Biochemist: The target is an L7Ae/L30e/S12e/Gadd45 family ribosomal protein from Bacillota: MVNKIYSMIGIANRAGYLKVGETACVNAIKKNKAKIVLIADDASFNTKKKFVNMCNSKNIAFKIFGKKDEIGYSIGKSSISILAVCNNEFLNGFLKLFDGVSPENN

The starting antibody Fv, numbered sequentially along each chain, is: VH: EVQLVESGGGLVQPGGSLRLSCAASGFPISKQYIHWVRQAPGKGLEWVARISRRGKNTRYADSVKGRFTISADTSKNTAYLQMNSLRAEDTAVYYCAKTYVFDDSGPPWVWGQGTLVTVSS VL: DIQMTQSPSSLSASVGDRVTITCRASQDTKYGSMNLVAWYQQKPGKAPKLLIYWGKALDSGVPSRFSGSGSGTDFTLTISSLQPEDFATYYCQQGLSSPVTFGQGTKVEIK

Modelled complex:
């Protein structure tokens, strides 16, 4: 399941639908181009809070998961704490995959 | 603007039934977790039920299991709480709320105004 | 089930006072790197309003005099300088496991 998430990140990147890194993601959110924001679990607490607050204020989906190094590897980079996905078909694909990794509140 | 509006509360006798509605605007409920939380007069908050996005998974407090059913109608962008076999202890203001995040890791964030259910002979 | 125990159940304080409210979970509240604990403010006749999520993250638009701290099972809500509009009841809440549970509430009265 997690491998499918990283694979979809790679596909979205090759299709040209990712904005990568803090500055690009802030711009994509402010311009309402971001459909879902992906945040590494090992990103700093302040980074996670900043983007969660921004996404909630704009009613933009987000998910915290994985590790910076693995996210970076999926797109040929070293360490990536945050991505914006700017395409609705990929949004729906990610939401389906993330249903399989939620805590489910037991 | 994101908004939730509850309706359907009222006076009902013990053993009766009532259906509460939670009409959502500004977001599609198919992409959100919706909770029902109640508050008896002068008492604290008690979580009642939750429905996951796409309506696949439901969870209930033990005090209401088997009597209450949470559901959603995405075509009307509305969630429901069907309450059967009502008891005096079900008397409360019922709130619906959507979560802060698009998964169940987030807390109830946007709350409706509440609707009063009174169960009395 | 995870029980949330708040203390105190009520308090009186003057405008400008520092107020602290504690909440203890019966089990660890951590999911990944995040504590799934929230704090709410509720004024009479109104729905609860989210103040703090993840134990310490301030929701947008919440005044900076509010802060959250703690980890694991022990959490604290602090109001650094109490204002007249802070008269309310405060609840902590865990969202790690069903049933979602709230603390019993802390009523803050302003002298």
């Amino acid at each position: 399941m997690v491998n499918k998430i990283y694979s979809m990140i790679g596909i979205a990147n090759r299709a040209g639908y990712l904005k990568v890194g803090e500055t690009a993601c802030v711009n994509a959110i402010k311009k309402n181009k971001a459909k879902i924001v992906l945040i590494a679990d090992d990103a700093s607490f302040n980074t996670k809070k900043k983007f969660v607050n921004m996404c909630n204020s704009k009613n933009i989906a987000f998910k915290i998961f994985g590790k910076k190094d693995e996210i970076g590897y999926s797109i040929g980079k070293s360490s990536i704490s945050i991505l914006a996905v700017c395409n609705n078909e990929f949004l729906n694909g990610f939401l389906k995959l993330f249903d399989g990794v939620s805590p489910e509140n037991n | 603007e994101v908004q939730l509006v509850e309706s359907g509360g009222g006076l009902v006798q013990p053993g009766g039934s009532l259906r509460l509605s939670c009409a959502a605007s500004g977001f599609p409920i198919s992409k959100q977790y919706i909770h029902w939380v109640r508050q008896a007069p002068g008492k604290g908050l008690e979580w009642v039920a939750r429905i996951s996005r796409r309506g696949k998974n439901t969870r209930y407090a033990d005090s209401v299991k088997g009597r209450f059913t949470i559901s959603a109608d995405t075509s009307k962008n509305t969630a429901y709480l069907q309450m059967n076999s009502l008891r005096a202890e079900d008397t409360a203001v019922y709130y619906c709320a959507k979560t802060y995040v698009f998964d169940d890791s987030g807390p109830p964030w946007v709350w409706g105004q509440g609707t009063l259910v009174t169960v009395s002979s | 089930d995870i029980q949330m125990t708040q203390s105190p159940s009520s308090l009186s304080a003057s405008v400008g006072d520092r107020v602290t409210i504690t909440c203890r979970a019966s089990q660890d509240t951590k999911y990944g790197s995040m504590n799934l604990v929230a704090w709410y403010q509720q004024k009479p006749g109104k729905a609860p309003k989210l103040l703090i999520y993840w134990g310490k993250a301030l929701d947008s638009g919440v005044p900076s005099r509010f802060s959250g701290s703690g980890s694991g099972t022990d959490f604290t809500l602090t109001i650094s300088s109490l204002q007249p509009e802070d008269f309310a009841t405060y609840y902590c809440q865990q969202g790690l496991s069903s049933p979602v549970t709230f603390g019993q509430g802390t009523k803050v009265e302003i002298k």

Structural biologist: All the structures and effects here come from computed predictions and comparisons between them, not from measurement.

Biochemist: Light Ser60, in CDR-L2, grazes target Asn53. Does S60R undermine what the starting design does well?

Structural biologist: No, it is predicted to keep pace, so the start remains the incumbent, our best design so far. Arginine only brushes target Asn53 and Ser57, probably too lightly to matter.

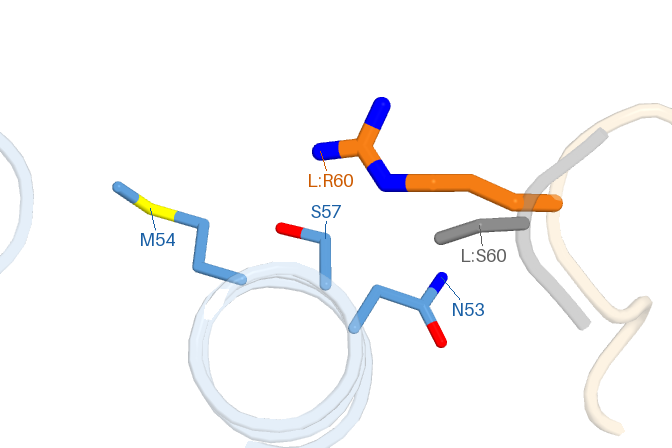
Light S60R near target Asn53, Met54 and Ser57, with the old side chain gray, the new one orange and target residues blue. In every panel, a dashed line is a polar contact in that particular model; only those that persist from model to model count as bonds in the text.

Biochemist: Light framework Tyr53 rests against target Val52 and Asn53 and hydrogen-bonds to the latter, while light Ser97 in CDR-L3 meets target Asn105. Is Y53E with S97D an upgrade or a downgrade?

Structural biologist: A large predicted downgrade. No reliable pose emerges, so I cannot describe new contacts. Trading an aromatic ring for a charge beside a valine could be costly, but either replacement may be responsible.

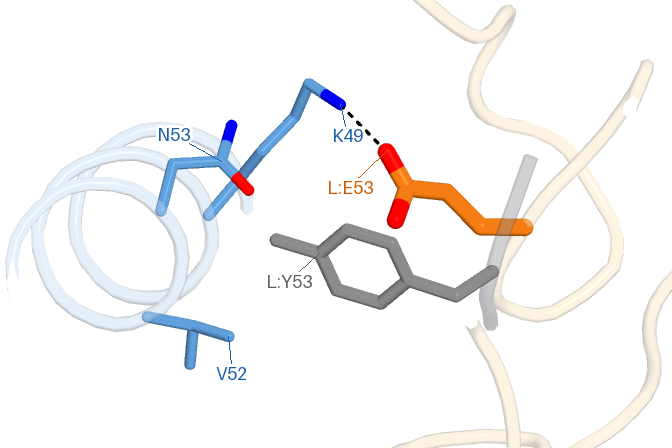
Light Y53E with target Lys49, Val52 and Asn53.

Biochemist: Heavy Val101 in CDR-H3 skims target Phe62, and light Ser33 in CDR-L1 hydrogen-bonds to target Asp41 and Lys48. Does V101F with S33T do anything to binding?

Structural biologist: Not really, the prediction is neutral. Phenylalanine settles against Phe62 and threonine preserves the hydroxyl's bonds. Packing on target Asn56 and Lys49 is lost elsewhere, which may cancel any benefit.

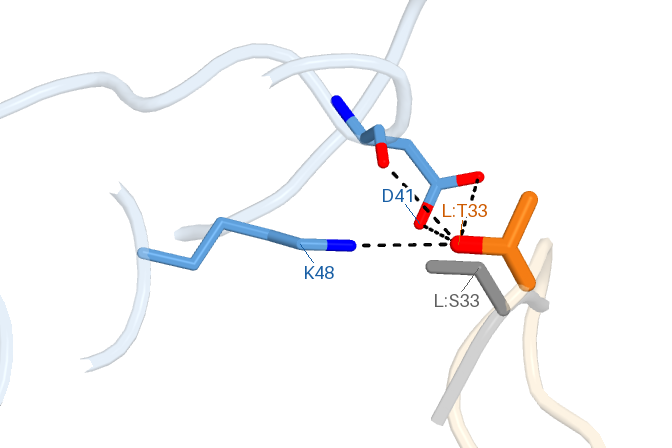
Light S33T with target Asp41 and Lys48.

Biochemist: Light Ser97 lies against target Asn105. Is S97A alone a gain, a loss or neutral?

Structural biologist: Neutral, as modelled. Alanine gives up that contact and just reaches target Glu104, suggesting that this serine's hydroxyl contributes little.

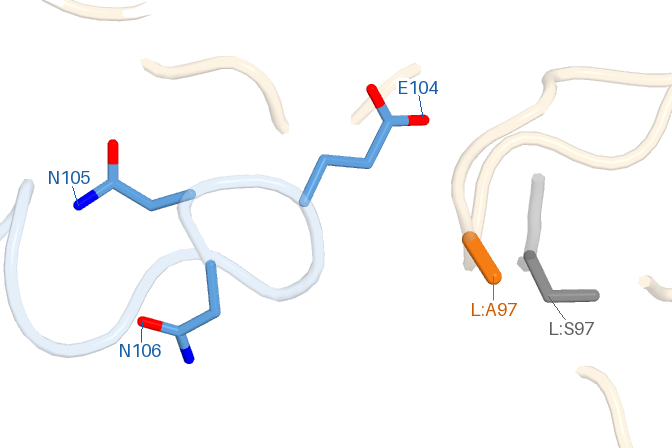
Light S97A with target Glu104, Asn105 and Asn106.

Biochemist: Light Ala57 in CDR-L2 nestles against target Phe45 and Lys49. In which direction does A57R push binding?

Structural biologist: Steeply downward in the prediction, and the candidate cannot be placed with confidence. A long, positive side chain probably crowds this helix and repels Lys49.

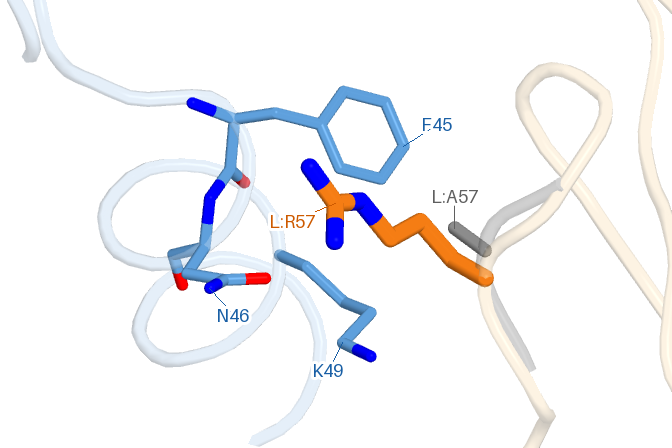
Light A57R laid onto the earlier design's pose, with target Phe45, Asn46 and Lys49.

Biochemist: Heavy Val101 has only its glancing contact with target Phe62. Is binding enhanced by V101A?

Structural biologist: Yes, predicted binding is enhanced, and this candidate becomes the incumbent. Alanine packs against target Ala61, and light Ser98 gains a hydrogen bond to target Glu104. A methyl group may let the loop settle more comfortably along the target's strand.

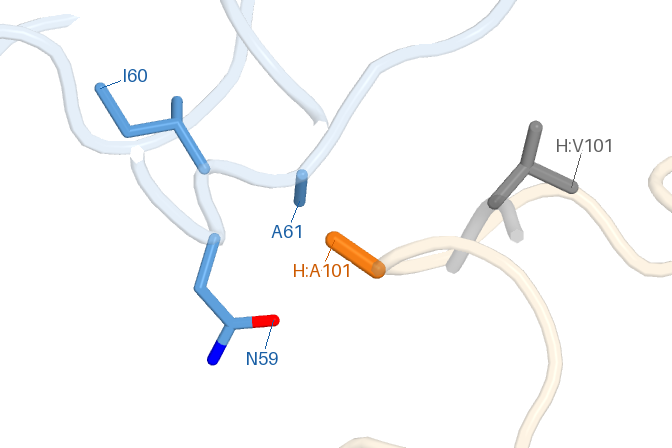
Heavy V101A, with the old binder laid onto the new pose, near target Asn59, Ile60 and Ala61.

Biochemist: Heavy Tyr100 in CDR-H3 now contacts target Asn56 and Phe62, and light Ser33 still bonds to target Asp41 and Lys48. Does Y100F with S33Y undermine the incumbent?

Structural biologist: No, it is expected to hold level, and neither replacement is kept. Phenylalanine retains the ring's contacts and adds target Val52. Light Tyr33 exchanges the hydrogen bonds for packing on target Asp41 and Asp42, so gains and losses may balance.

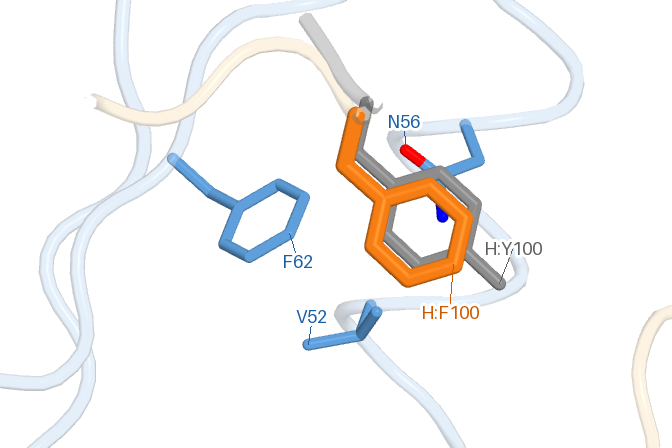
Heavy Y100F with target Val52, Asn56 and Phe62.

Biochemist: Heavy Ala101 sits on target Ala61. Is A101N an upgrade or a downgrade?

Structural biologist: Neither; it is a predicted sideways move, and alanine stays. Asparagine leans on target Phe62 instead. Two hydrogen bonds to the target backbone vanish elsewhere, but so does a close approach of like charges, perhaps in compensation.

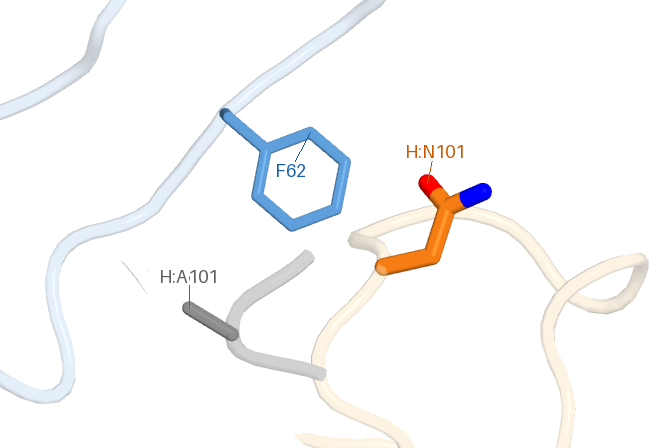
Heavy A101N, with the old binder laid onto the new pose, beside target Phe62.

Biochemist: Heavy Asp103 in CDR-H3 forms a salt bridge with target Lys63. Does D103G affect binding at all?

Structural biologist: Yes, it strengthens predicted binding and is carried forward. Glycine loses the bridge and only grazes target Phe62, but heavy Tyr33 gains hydrogen bonds to target Asp99 and Asn105. Some contacts with target Leu95 and Phe98 also go. A more flexible loop may let the heavy chain seat itself better overall.

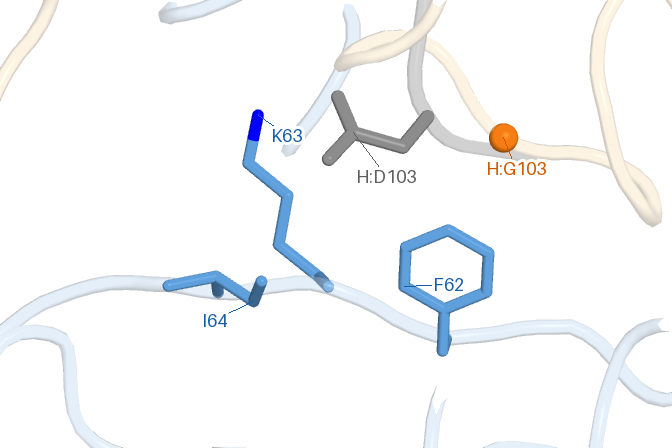
Heavy D103G with target Phe62, Lys63 and Ile64.

Biochemist: Light Ser33 holds its hydrogen bonds to target Asp41 and Lys48. Would you label S33A a gain, a loss or neutral?

Structural biologist: A computed loss. Only the bond from its backbone to Asp41 survives. This position seems to need a side chain that engages the target: in the earlier paired replacements, threonine keeps the bonds and tyrosine offers packing, whereas alanine does neither.

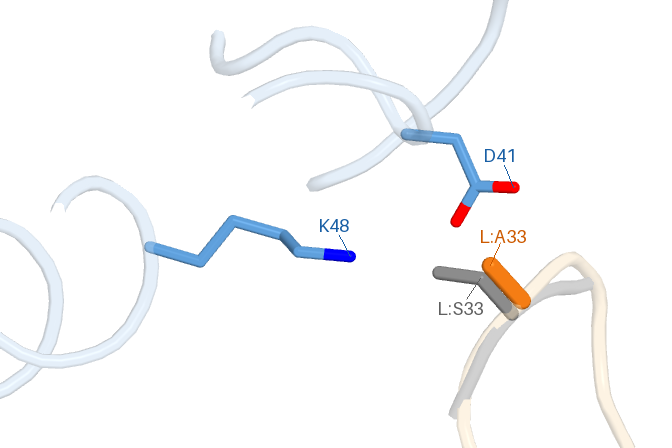
Light S33A with target Asp41 and Lys48.

Biochemist: On either side, light Gly32 and Met34 scarcely reach target Asp41. Which way does G32Q with M34L push binding?

Structural biologist: Upward, by prediction, giving a new incumbent. Glutamine lies against Asp41 and hydrogen-bonds to the backbone of target Ile64, while leucine packs among target Phe45, Lys48 and Ile64. A polar anchor and a better hydrophobic fit are both plausible contributors, and I cannot separate them.

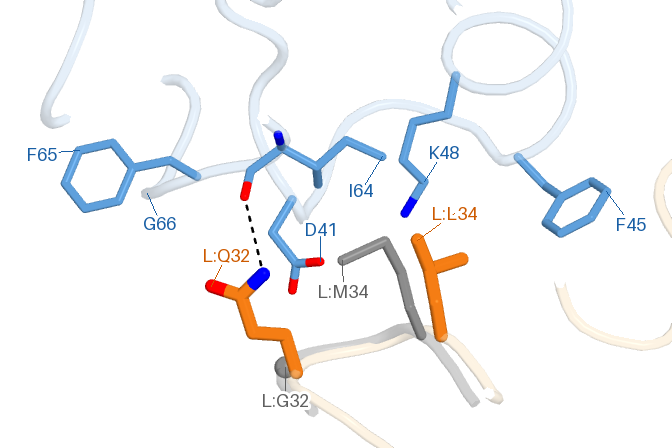
Light G32Q and M34L with target Asp41, Phe45, Lys48 and Ile64.

Biochemist: Heavy Ala101 now rests on target Phe62, while heavy Gly106, also in CDR-H3, has no lasting target contact. Does A101N with G106H enhance binding?

Structural biologist: No, modelled binding is diminished. Asparagine still meets Phe62 and histidine finds no steady partner. Despite some new contacts elsewhere, heavy Tyr33 loses its bond to target Asp99, and heavy Tyr100 leaves target Val52. Since A101N alone is neutral in an earlier incumbent, I suspect the loop needs glycine's flexibility.

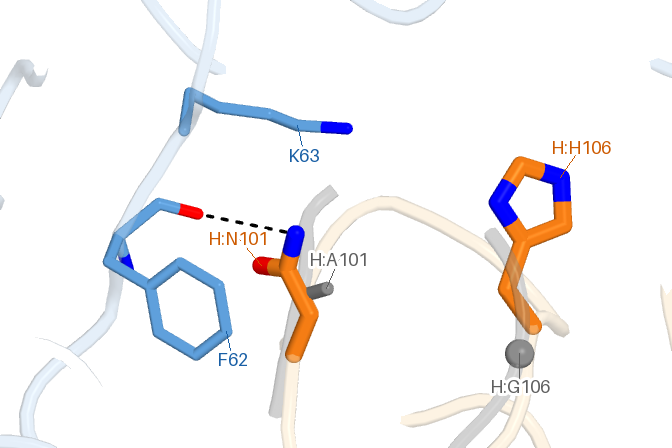
Heavy A101N and G106H with target Phe62 and Lys63.

Biochemist: Heavy Asn57 in CDR-H2 makes no consistent contact, and heavy Tyr100 covers target Val52, Asn56 and Phe62. Does N57S with Y100F undermine what the incumbent does well?

Structural biologist: No, it is predicted to build on it, and both replacements are kept. Serine brushes target Asn105, phenylalanine keeps the same partners, and the backbone of heavy Ala101 gains a hydrogen bond to target Asn56. The tyrosine hydroxyl looks dispensable, though neither replacement can take sole credit.

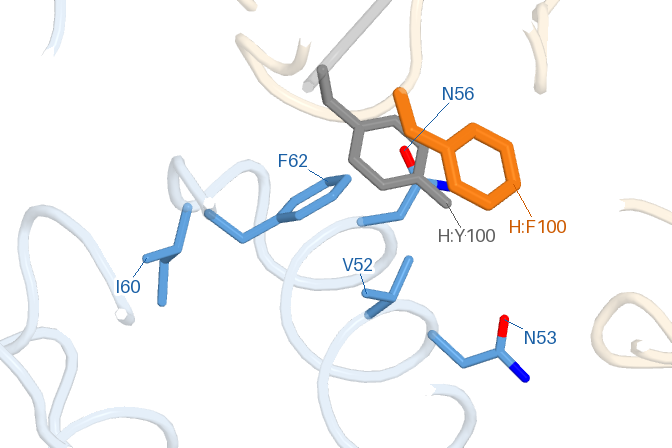
Heavy Y100F with target Val52, Asn53, Asn56, Ile60 and Phe62.

Biochemist: Besides that bond, heavy Ala101 now packs against target Asn59, and light Ser97 skims target Glu104. Is heavy A101N with light S97T an upgrade or a downgrade?

Structural biologist: A predicted downgrade. Asparagine shifts to target Phe62, losing both of alanine's contacts, while threonine still only skims Glu104. Heavy Arg53 also stops packing against target Asp99. Those losses may explain the result, without showing which replacement causes it.

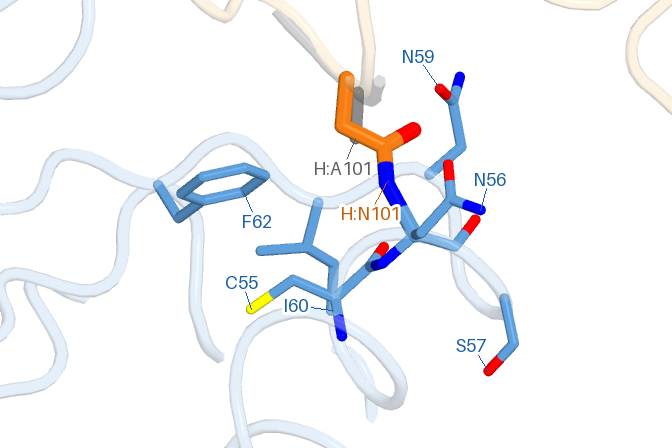
Heavy A101N with target Cys55, Asn56, Asn59 and Phe62.

Biochemist: Heavy Tyr33 in CDR-H1 lies on target Asp99 and hydrogen-bonds to it and to target Asn105. Does Y33N do anything to binding?

Structural biologist: Yes, it weakens computed binding. Asparagine makes only faint contact with target Asn106, and the bond from heavy Ala101 to target Asn56 disappears too. Although polar, it is probably too short to stand in for tyrosine.

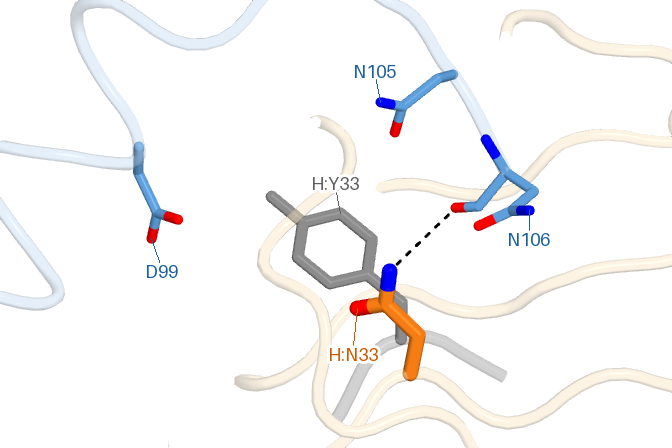
Heavy Y33N with target Asp99, Asn105 and Asn106.

Biochemist: In this incumbent, heavy Ala101 engages target Asn56 and Asn59, and heavy Gly106 still lacks a stable partner. Is A101N with G106H a gain, a loss or neutral here?

Structural biologist: A predicted loss again. Asparagine keeps those contacts and adds a bond to the backbone of target Cys55, while histidine remains unengaged. However, light Tyr31 and Gln32 lose their bonds to the target backbone, so altering CDR-H3 may unsettle the light chain's grip.

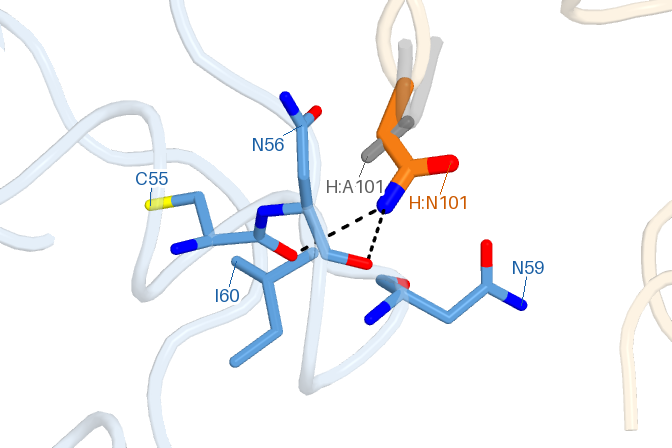
Heavy A101N with target Cys55, Asn56, Asn59 and Ile60.

Biochemist: Light Leu96 in CDR-L3 lightly touches target Pro103 and Glu104. Is binding enhanced by L96Y?

Structural biologist: No, it is expected to diminish. Tyrosine touches the same residues just as lightly, and heavy Ala101 loses its packing against target Asn59. The contacts do not really explain this result.

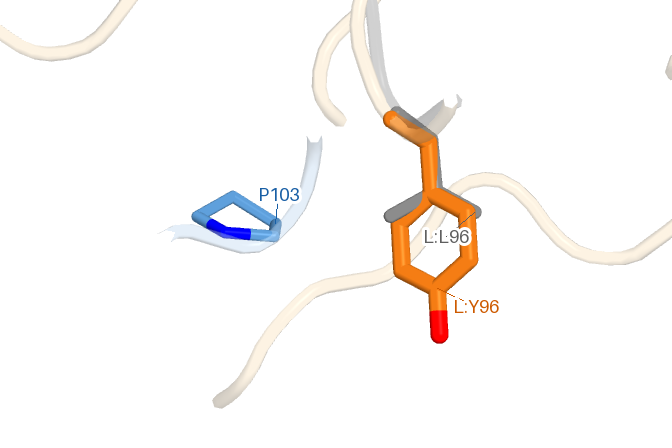
Light L96Y with target Pro103.

Biochemist: Which design comes out best overall?

Structural biologist: The one carrying heavy N57S, Y100F, V101A and D103G with light G32Q and M34L. Its predicted binding is far better than the start's, and its interface is modelled with confidence.

Its sequence is: VH: EVQLVESGGGLVQPGGSLRLSCAASGFPISKQYIHWVRQAPGKGLEWVARISRRGKSTRYADSVKGRFTISADTSKNTAYLQMNSLRAEDTAVYYCAKTFAFGDSGPPWVWGQGTLVTVSS VL: DIQMTQSPSSLSASVGDRVTITCRASQDTKYQSLNLVAWYQQKPGKAPKLLIYWGKALDSGVPSRFSGSGSGTDFTLTISSLQPEDFATYYCQQGLSSPVTFGQGTKVEIK

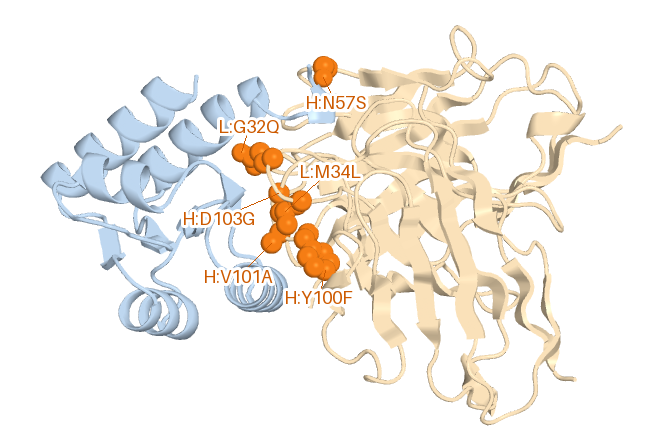
The whole final complex, with the target pale blue, the binder pale orange and side chains that differ from the start as orange spheres.

Biochemist: What does this target want from a binder?

Structural biologist: The predictions favor aromatic and aliphatic side chains over target Phe45, Val52, Phe62 and Ile64, supplied by light Leu34, Tyr53 and Trp54 and heavy Phe100. Around that patch they favor polar groups with the reach to find partners. Light Gln32 and Ser33 serve target Asp41, Lys48 and the Ile64 backbone, and heavy Tyr33 serves target Asp99 and Asn105. Heavy Arg50, Arg53 and Asp104 form salt bridges with target Glu104, Asp99 and Lys63, respectively.

They also favor small residues in CDR-H3, with alanine at heavy 101 and glycine at heavy 103, even at the cost of that position's salt bridge. They argue against arginine at light 57, alanine at light 33, tyrosine at light 96 and asparagine at heavy 33. Other cautions apply only to pairs: light Y53E with S97D, and heavy A101N with either heavy G106H or light S97T.